A binder for this site on the leucine rich repeat variant from Pseudomonadota had to meet two kinds of chemistry at once: a cluster of positively charged side chains, mostly arginines, and exposed nonpolar patches interspersed with polar groups. All structures and outcomes here were predicted by a model, not measured.

Target sequence: MSESSVTPTAEQIRAYKARELDDRLALALAVEPDEVTRHLIVFEEQWMQVRCYFARRLDLRPGEVDAFLADDDHVIRLCVAKRQDLSPEQIARCVADRDPNVRHAIARHPGLTEAQRAGLADDEDEIVRQAAARGPREMRTRQRPDQAVLVR

Starting minibinder, 65 residues: SAEEIGEDLKKELASKIKDPDDREEFIYKALNLIRSYEKNKESGFFTPEDLYALIKDYFLSIVNN

The predicted pose of the binder on its target:
């Protein structure tokens, strides 16, 4: 069984970037995107809307979550910051995030250690301190849909 | 302006969310989308229509789950 390549060729990147926005949105919302498409959206996509929709998928892989947590735009990092399945390492990245909105998002995560919660209760930003003081968010037992609703 | 329309949309949709935790989460996401739009609007990859769609879509993801 051959492993699929996740590194697209220059030609594949050019072909992807030639697609119109609606076409890219359809790829991001596809039931089972192929490996090359996943890579292109995670690492090559410029449209905020496409990145946001993909980052909100329930079926993201751990490496894709890591990539979104490293995104320069804090809105993309926010898309994954509230996932219930974050690893301790991913939680720690959010706790140390430079943007107070990401720290706010993680401050009620049920996976926080008491030390992390105590640190956030002393955060420089009031919204983070207030979130930390409220305690862990109640865990949801139902799954959300894998795809965002397109409202154009 | 697109920012003003986004703020109005946020206020309208927030008023329809009954759970206080969900409402707070929505308000924060919408504010951050508007701020990201302000930072990125000249890039050519983040339009006013994209902003409105993202706010509405996030609202629907909250109320439909």
């Amino acid at each position: 069984m051959s492993e699929s390549s996740v590194t697209p060729t220059a030609e594949q990147i050019r072909a992807y970037k030639a697609r119109e926005l609606d076409d890219r949105l359809a790829l991001a919302l596809a039931v089972e995107p192929d490996e090359v498409t996943r890579h292109l959206i995670v690492f090559e996509e410029q449209w905020m809307q496409v990145r946001c929709y993909f980052a909100r998928r329930l079926d993201l892989r751990p490496g894709e979550v890591d990539a979104f947590l490293a995104d320069d735009d804090h809105v993309i990092r926010l898309c994954v910051a509230k996932r219930q399945d974050l690893s301790p390492e991913q939680i720690a990245r959010c706790v140390a995030d430079r943007d107070p909105n990401v720290r706010h998002a993680i401050a009620r995560h049920p996976g926080l250690t008491e030390a992390q919660r105590a640190g956030l209760a002393d955060d420089e930003d009031e919204i983070v301190r207030q979130a930390a003081a409220r305690g862990p968010r109640e865990m949801r037992t139902r799954q959300r849909p894998d795809q965002a609703v397109l409202v154009r | 302006s697109a920012e003003e329309i986004g703020e109005d949309l946020k206020k309208e949709l927030a008023s329809k969310i009954k759970d206080p935790d969900d409402r707070e989460e929505f308000i924060y996401k919408a504010l951050n989308l508007i701020r990201s739009y302000e930072k990125n609007k000249e890039s050519g990859f983040f339009t006013p229509e994209d902003l409105y769609a993202l706010i509405k879509d996030y609202f629907l993801s909250i109320v439909n789950n």

The binder met the target with its second and third helices and the loop between them. Each variant was built on the current lead, initially this starting design.

Binder change D57W replaced a helix 3 aspartate that paired with target R56, hydrogen-bonded to the V149 backbone and lay against Y53. Bearing this substitution, the binder was predicted to bind far less strongly. No reliable complex emerged; lost charge pairing or the bulk of the indole may have been responsible.

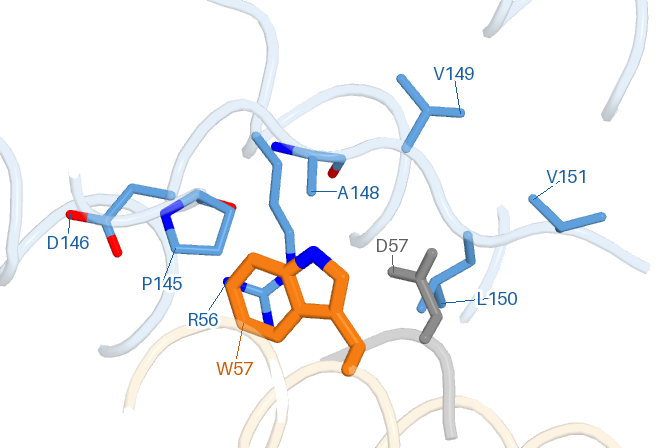
D57W, with the old side chain gray, the new one orange and target residues, including R56 and V149, blue. Only one of the repeated predictions is pictured each time, with dashes for its possible hydrogen bonds; the text goes by what most predictions agree on, which may be fewer bonds.

L33A and F46W changed a helix 2 leucine that grazed target V75 and a loop phenylalanine resting on target M48. The variant was thought to leave the binder much less able to bind. Its placement was uncertain, and the effects of shrinking one side chain and enlarging the other could not be separated.

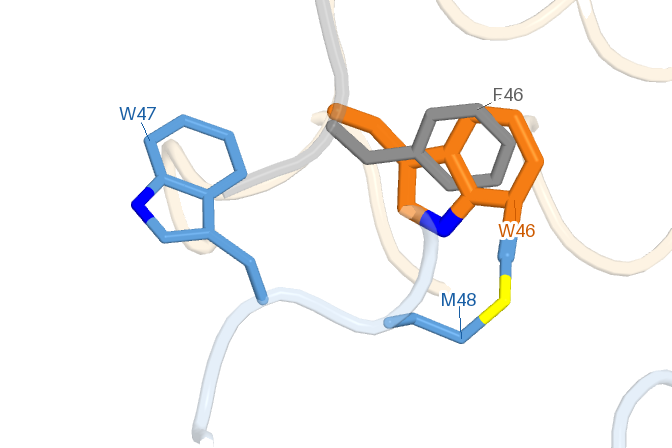
F46W beside target W47 and M48.

L54F and D57V altered a helix 3 leucine seated on target Q49, C52 and Y53, and the aspartate paired with target R56. Should the binder carry both, its affinity was expected to fall sharply. No dependable binding mode was found. Losing the aspartate may again have mattered, as may crowding by the new ring.

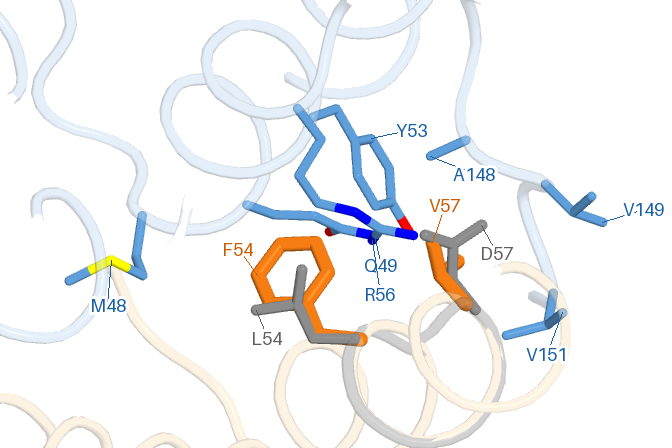
L54F and D57V overlaid on the earlier pose, near target Q49, Y53 and R56.

D21S removed a helix 2 carboxylate that only brushed target R134. It left the modelled hold on the target far looser than the current lead's. The binder could not be placed reliably. So faint a contact did not explain this, although longer-range attraction to the arginines may have contributed.

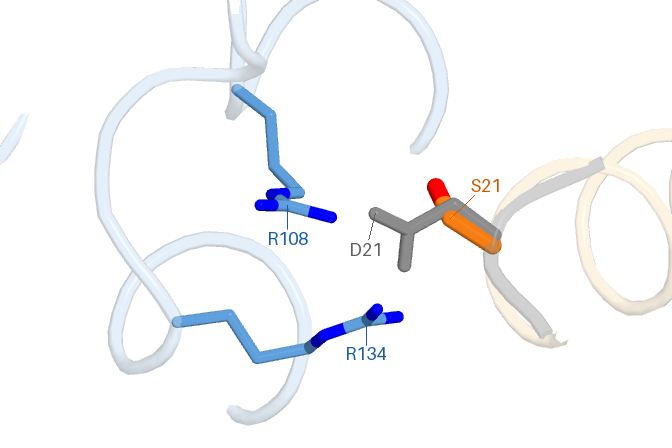
D21S overlaid on the earlier pose, near target R108 and R134.

In helix 2, D22Y replaced the salt-bridge partner of target R140, and Y28I a ring lying against target H104. This binder greatly underperformed the current lead in predicted binding. It had no well-defined position on the target. The missing charge was a plausible cause, but neither change was tested alone.

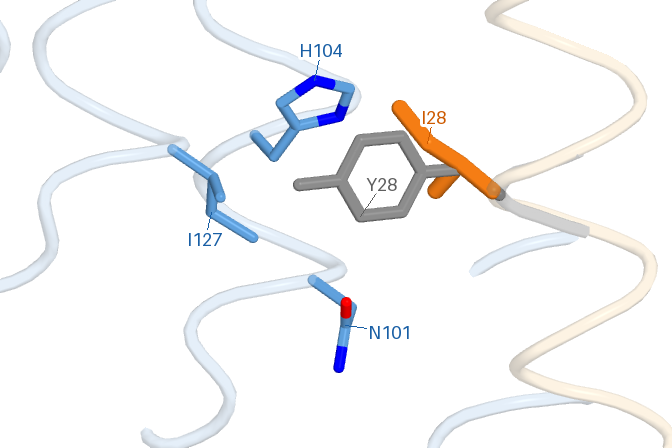
Y28I overlaid on the earlier pose, near target N101, H104 and I127.

F45I and Y58E changed a loop residue that lay on target Q46 and W47 and shared a backbone hydrogen bond with M48, and a helix 3 tyrosine skimming target R56. Bearing both, the binder was computed to bind less strongly. Its E58 paired with target R56 and its I45 still met W47, but the binder shifted, losing the M48 bond and other contacts with W47. New hydrogen bonds to target Q49 and the added salt bridge apparently did not compensate.

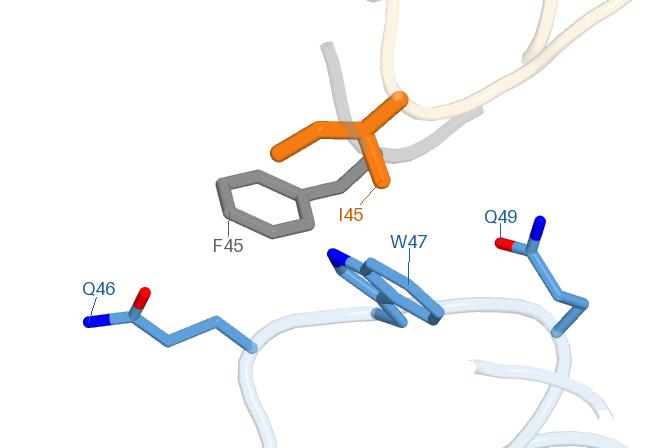
F45I beside target Q46, W47 and Q49.

N40Q lengthened a helix 2 amide hydrogen-bonded to target D73, while D50M replaced a helix 3 aspartate lying against target W47 and Q49. The variant was predicted to leave the binder far better able to bind, and became the current lead. Binder Q40 kept the hydrogen bond and nestled against D73, while M50 reached target L21 as well as W47 and Q49. Methionine probably suited this largely nonpolar patch better than a carboxylate, which is costly to strip of water, though either change could have supplied the gain.

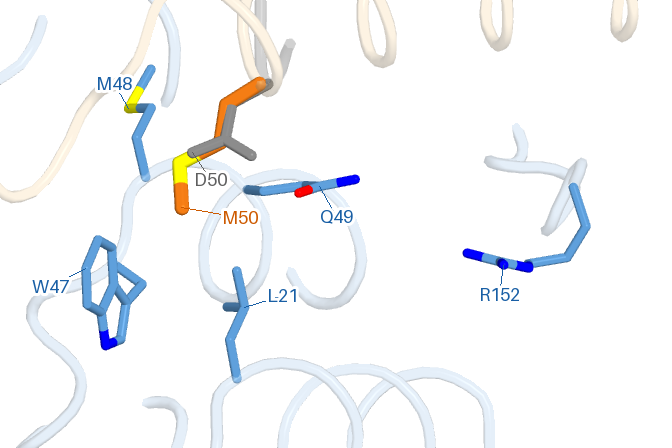
D50M among target L21, W47 and Q49.

F46H put a smaller, more polar ring at the loop position resting on target M48. Should the binder carry it, its affinity was expected to drop steeply. The histidine still touched M48, but the backbone hydrogen bond from binder F45 to that residue disappeared, suggesting that phenylalanine had helped hold the loop in register.

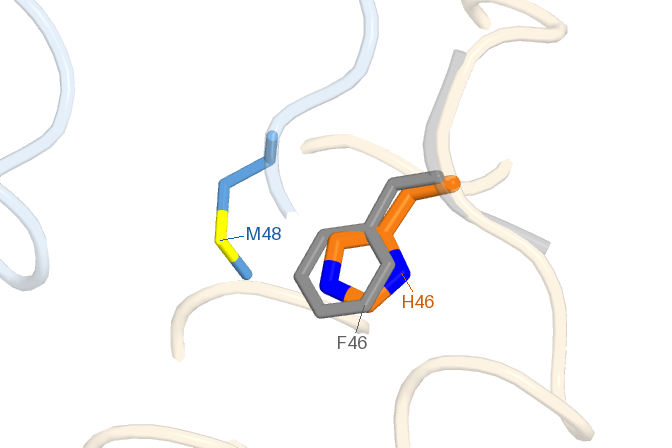
F46H beside target M48.

Y28L removed a ring that, in the current lead, contacted target L78 and hydrogen-bonded to H104 and the N101 backbone. It left the predicted hold about as it was, and was not kept. Leucine scarcely reached H104, while the backbone of binder I62 gained a hydrogen bond to target R144. The tyrosine's contacts seemed to be worth little, or to be replaceable.

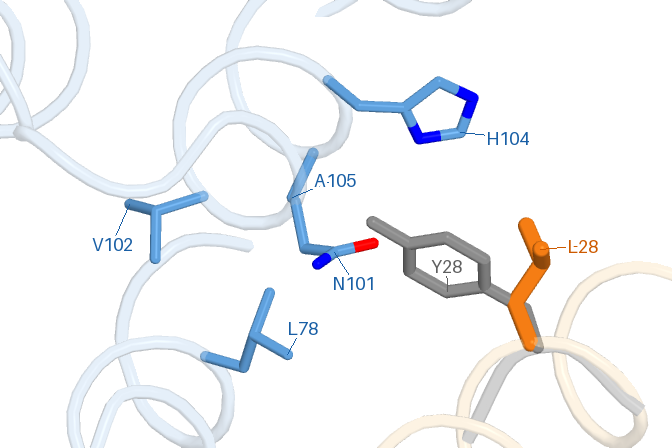
Y28L near target L78, N101 and H104.

D22E added a methylene to the binder aspartate now paired with target R144. This binder fell far short of the current lead in predicted binding. No trustworthy complex was obtained. Since the charge was unchanged, side-chain length or local backbone preference probably mattered.

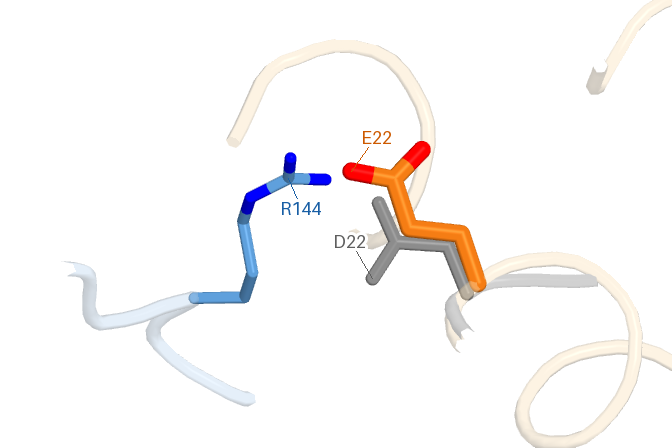
D22E overlaid on the earlier pose, near target R144.

Y28E and D57H replaced the tyrosine against target L78, N101 and H104, and the aspartate now hydrogen-bonded to target Y53. Bearing these substitutions, the binder was modelled as binding much less strongly. It shifted, with its E28 pairing with target K82 in place of its E25, and its H57 touching Y53 without a hydrogen bond. Competition for the lysine or loss of the aspartate could each have contributed.

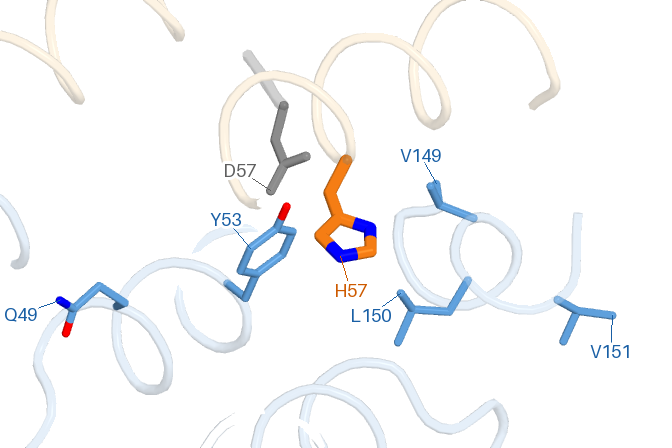
D57H near target Q49, Y53 and V149.

Q40Y replaced the amide bonded to target D73, and I62D a helix 3 isoleucine at the fringe of target R144. The variant was thought to leave the binder far less able to bind. Its position was unresolved, so contacts could not show whether the bulky ring or the new charge was to blame.

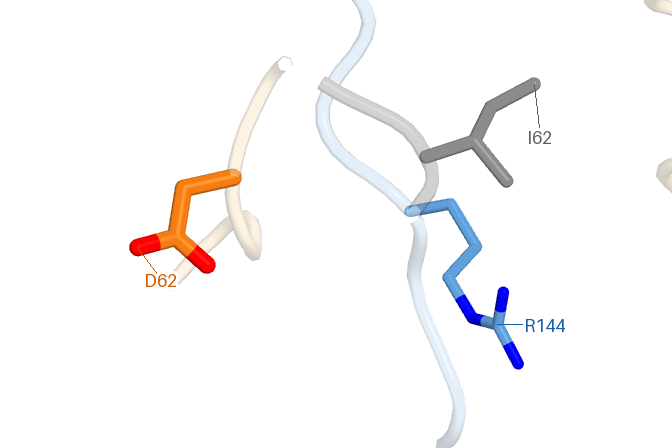
I62D overlaid on the earlier pose, near target R144.

N32S shortened a helix 2 residue that hydrogen-bonded to target H74 and N101 and touched L78. Should the binder carry it, its affinity was predicted to rise, and this variant became the current lead. Serine kept both hydrogen-bond partners and added a backbone bond to H74, while binder D21 gained salt bridges to target R108 and R134. The smaller side chain may have let the helix settle more favorably.

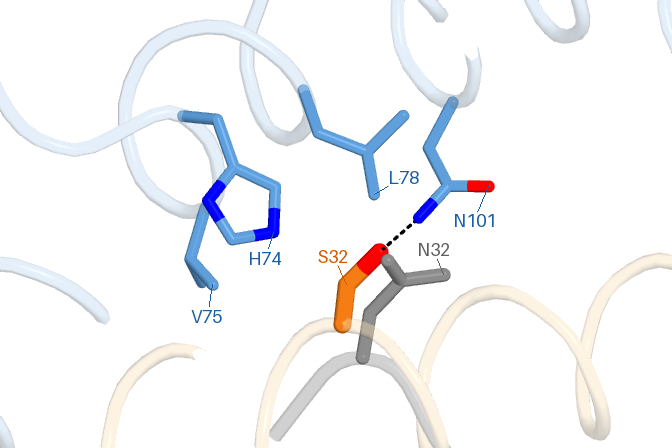
N32S among target H74, V75, L78 and N101.

K39E reversed the charge of a helix 2 residue with no lasting target contact. It left the computed hold essentially as it was, and was not carried forward. Glutamate only grazed target H74, and binder S32 fitted less closely there. Position 39 was probably too peripheral for its charge to count.

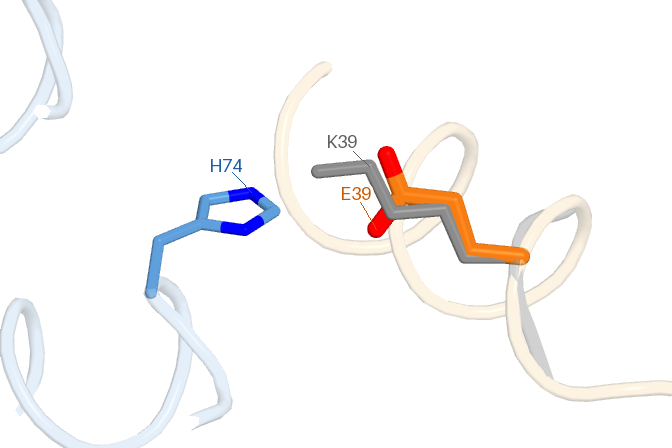
K39E near target H74.

K29F replaced a helix 2 lysine in marginal contact with target V75, L78, C79 and K82. This binder outperformed the current lead in predicted binding and took its place. The ring settled onto V75, L78 and C79, and binder E24 gained a hydrogen bond to target H104. Covering the nonpolar patch likely helped, as perhaps did removing a positive charge near target K82.

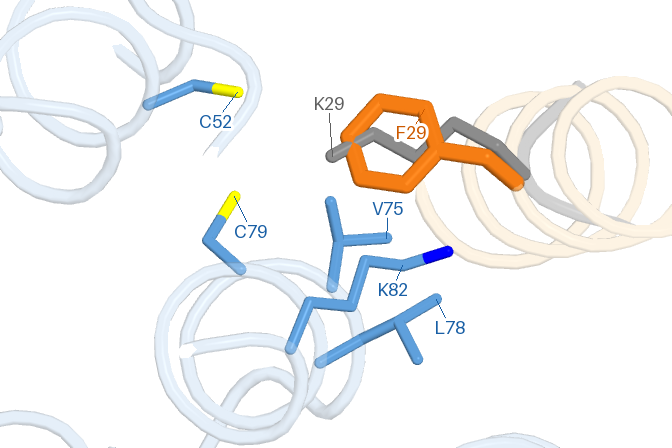
K29F among target V75, L78, C79 and K82.

F45L exchanged the loop ring lying on target Q46 and W47 for an aliphatic side chain. Bearing it, the binder was predicted to bind with about unchanged strength, and the current lead stayed. Leucine preserved both contacts and the backbone bond to target M48, so aromaticity appeared unnecessary. The earlier isoleucine variant had lost that bond, possibly through branching close to the backbone, though it also carried Y58E.

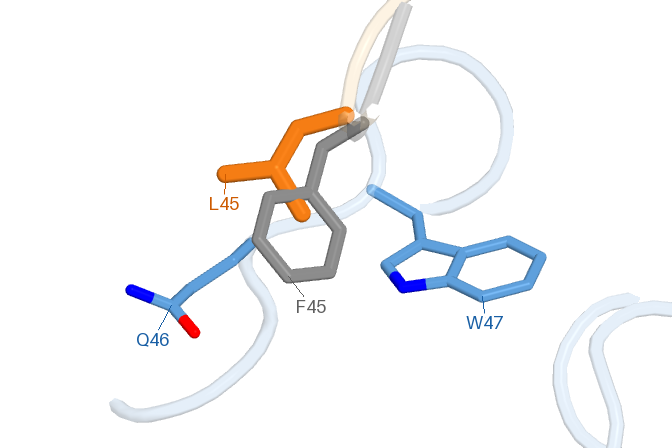
F45L beside target Q46 and W47.

The best design overall carried K29F, N32S, N40Q and D50M. Its complex was modelled with confidence, and it was predicted to bind far better than the starting design.

Final sequence: SAEEIGEDLKKELASKIKDPDDREEFIYFALSLIRSYEKQKESGFFTPEMLYALIKDYFLSIVNN

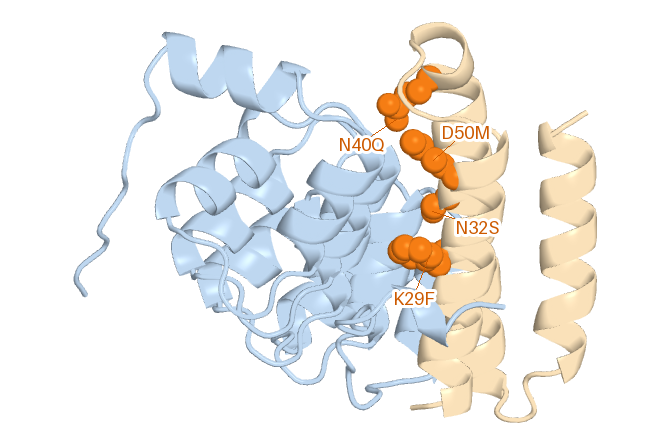
The final complex, with the target pale blue, the binder pale orange and the changed side chains as orange spheres.

The predictions favored a binder that met the target's basic cluster with acids. Binder D21, D22, E24 and E25 together engaged target K82, R108, R134, R137 and R142, while binder D57 met target Y53 and R144. Nonpolar patches favored nonpolar partners: binder F29 on target V75, L78 and C79, binder F46 on target M48, and phenylalanine or leucine at binder position 45, with its backbone bond to M48 intact. Between these regions, a small polar serine at binder position 32 suited target H74 and N101. Binder M50 against target L21 and W47, and binder Q40 against target D73, were favored as a pair.

Binder position 28 tolerated leucine and position 39 glutamate, without gain. The predictions argued against replacing the binder's aspartates at 21, 22 or 57, even with glutamate at 22, against histidine at 46, and against changes that pulled the loop's backbone away from target M48.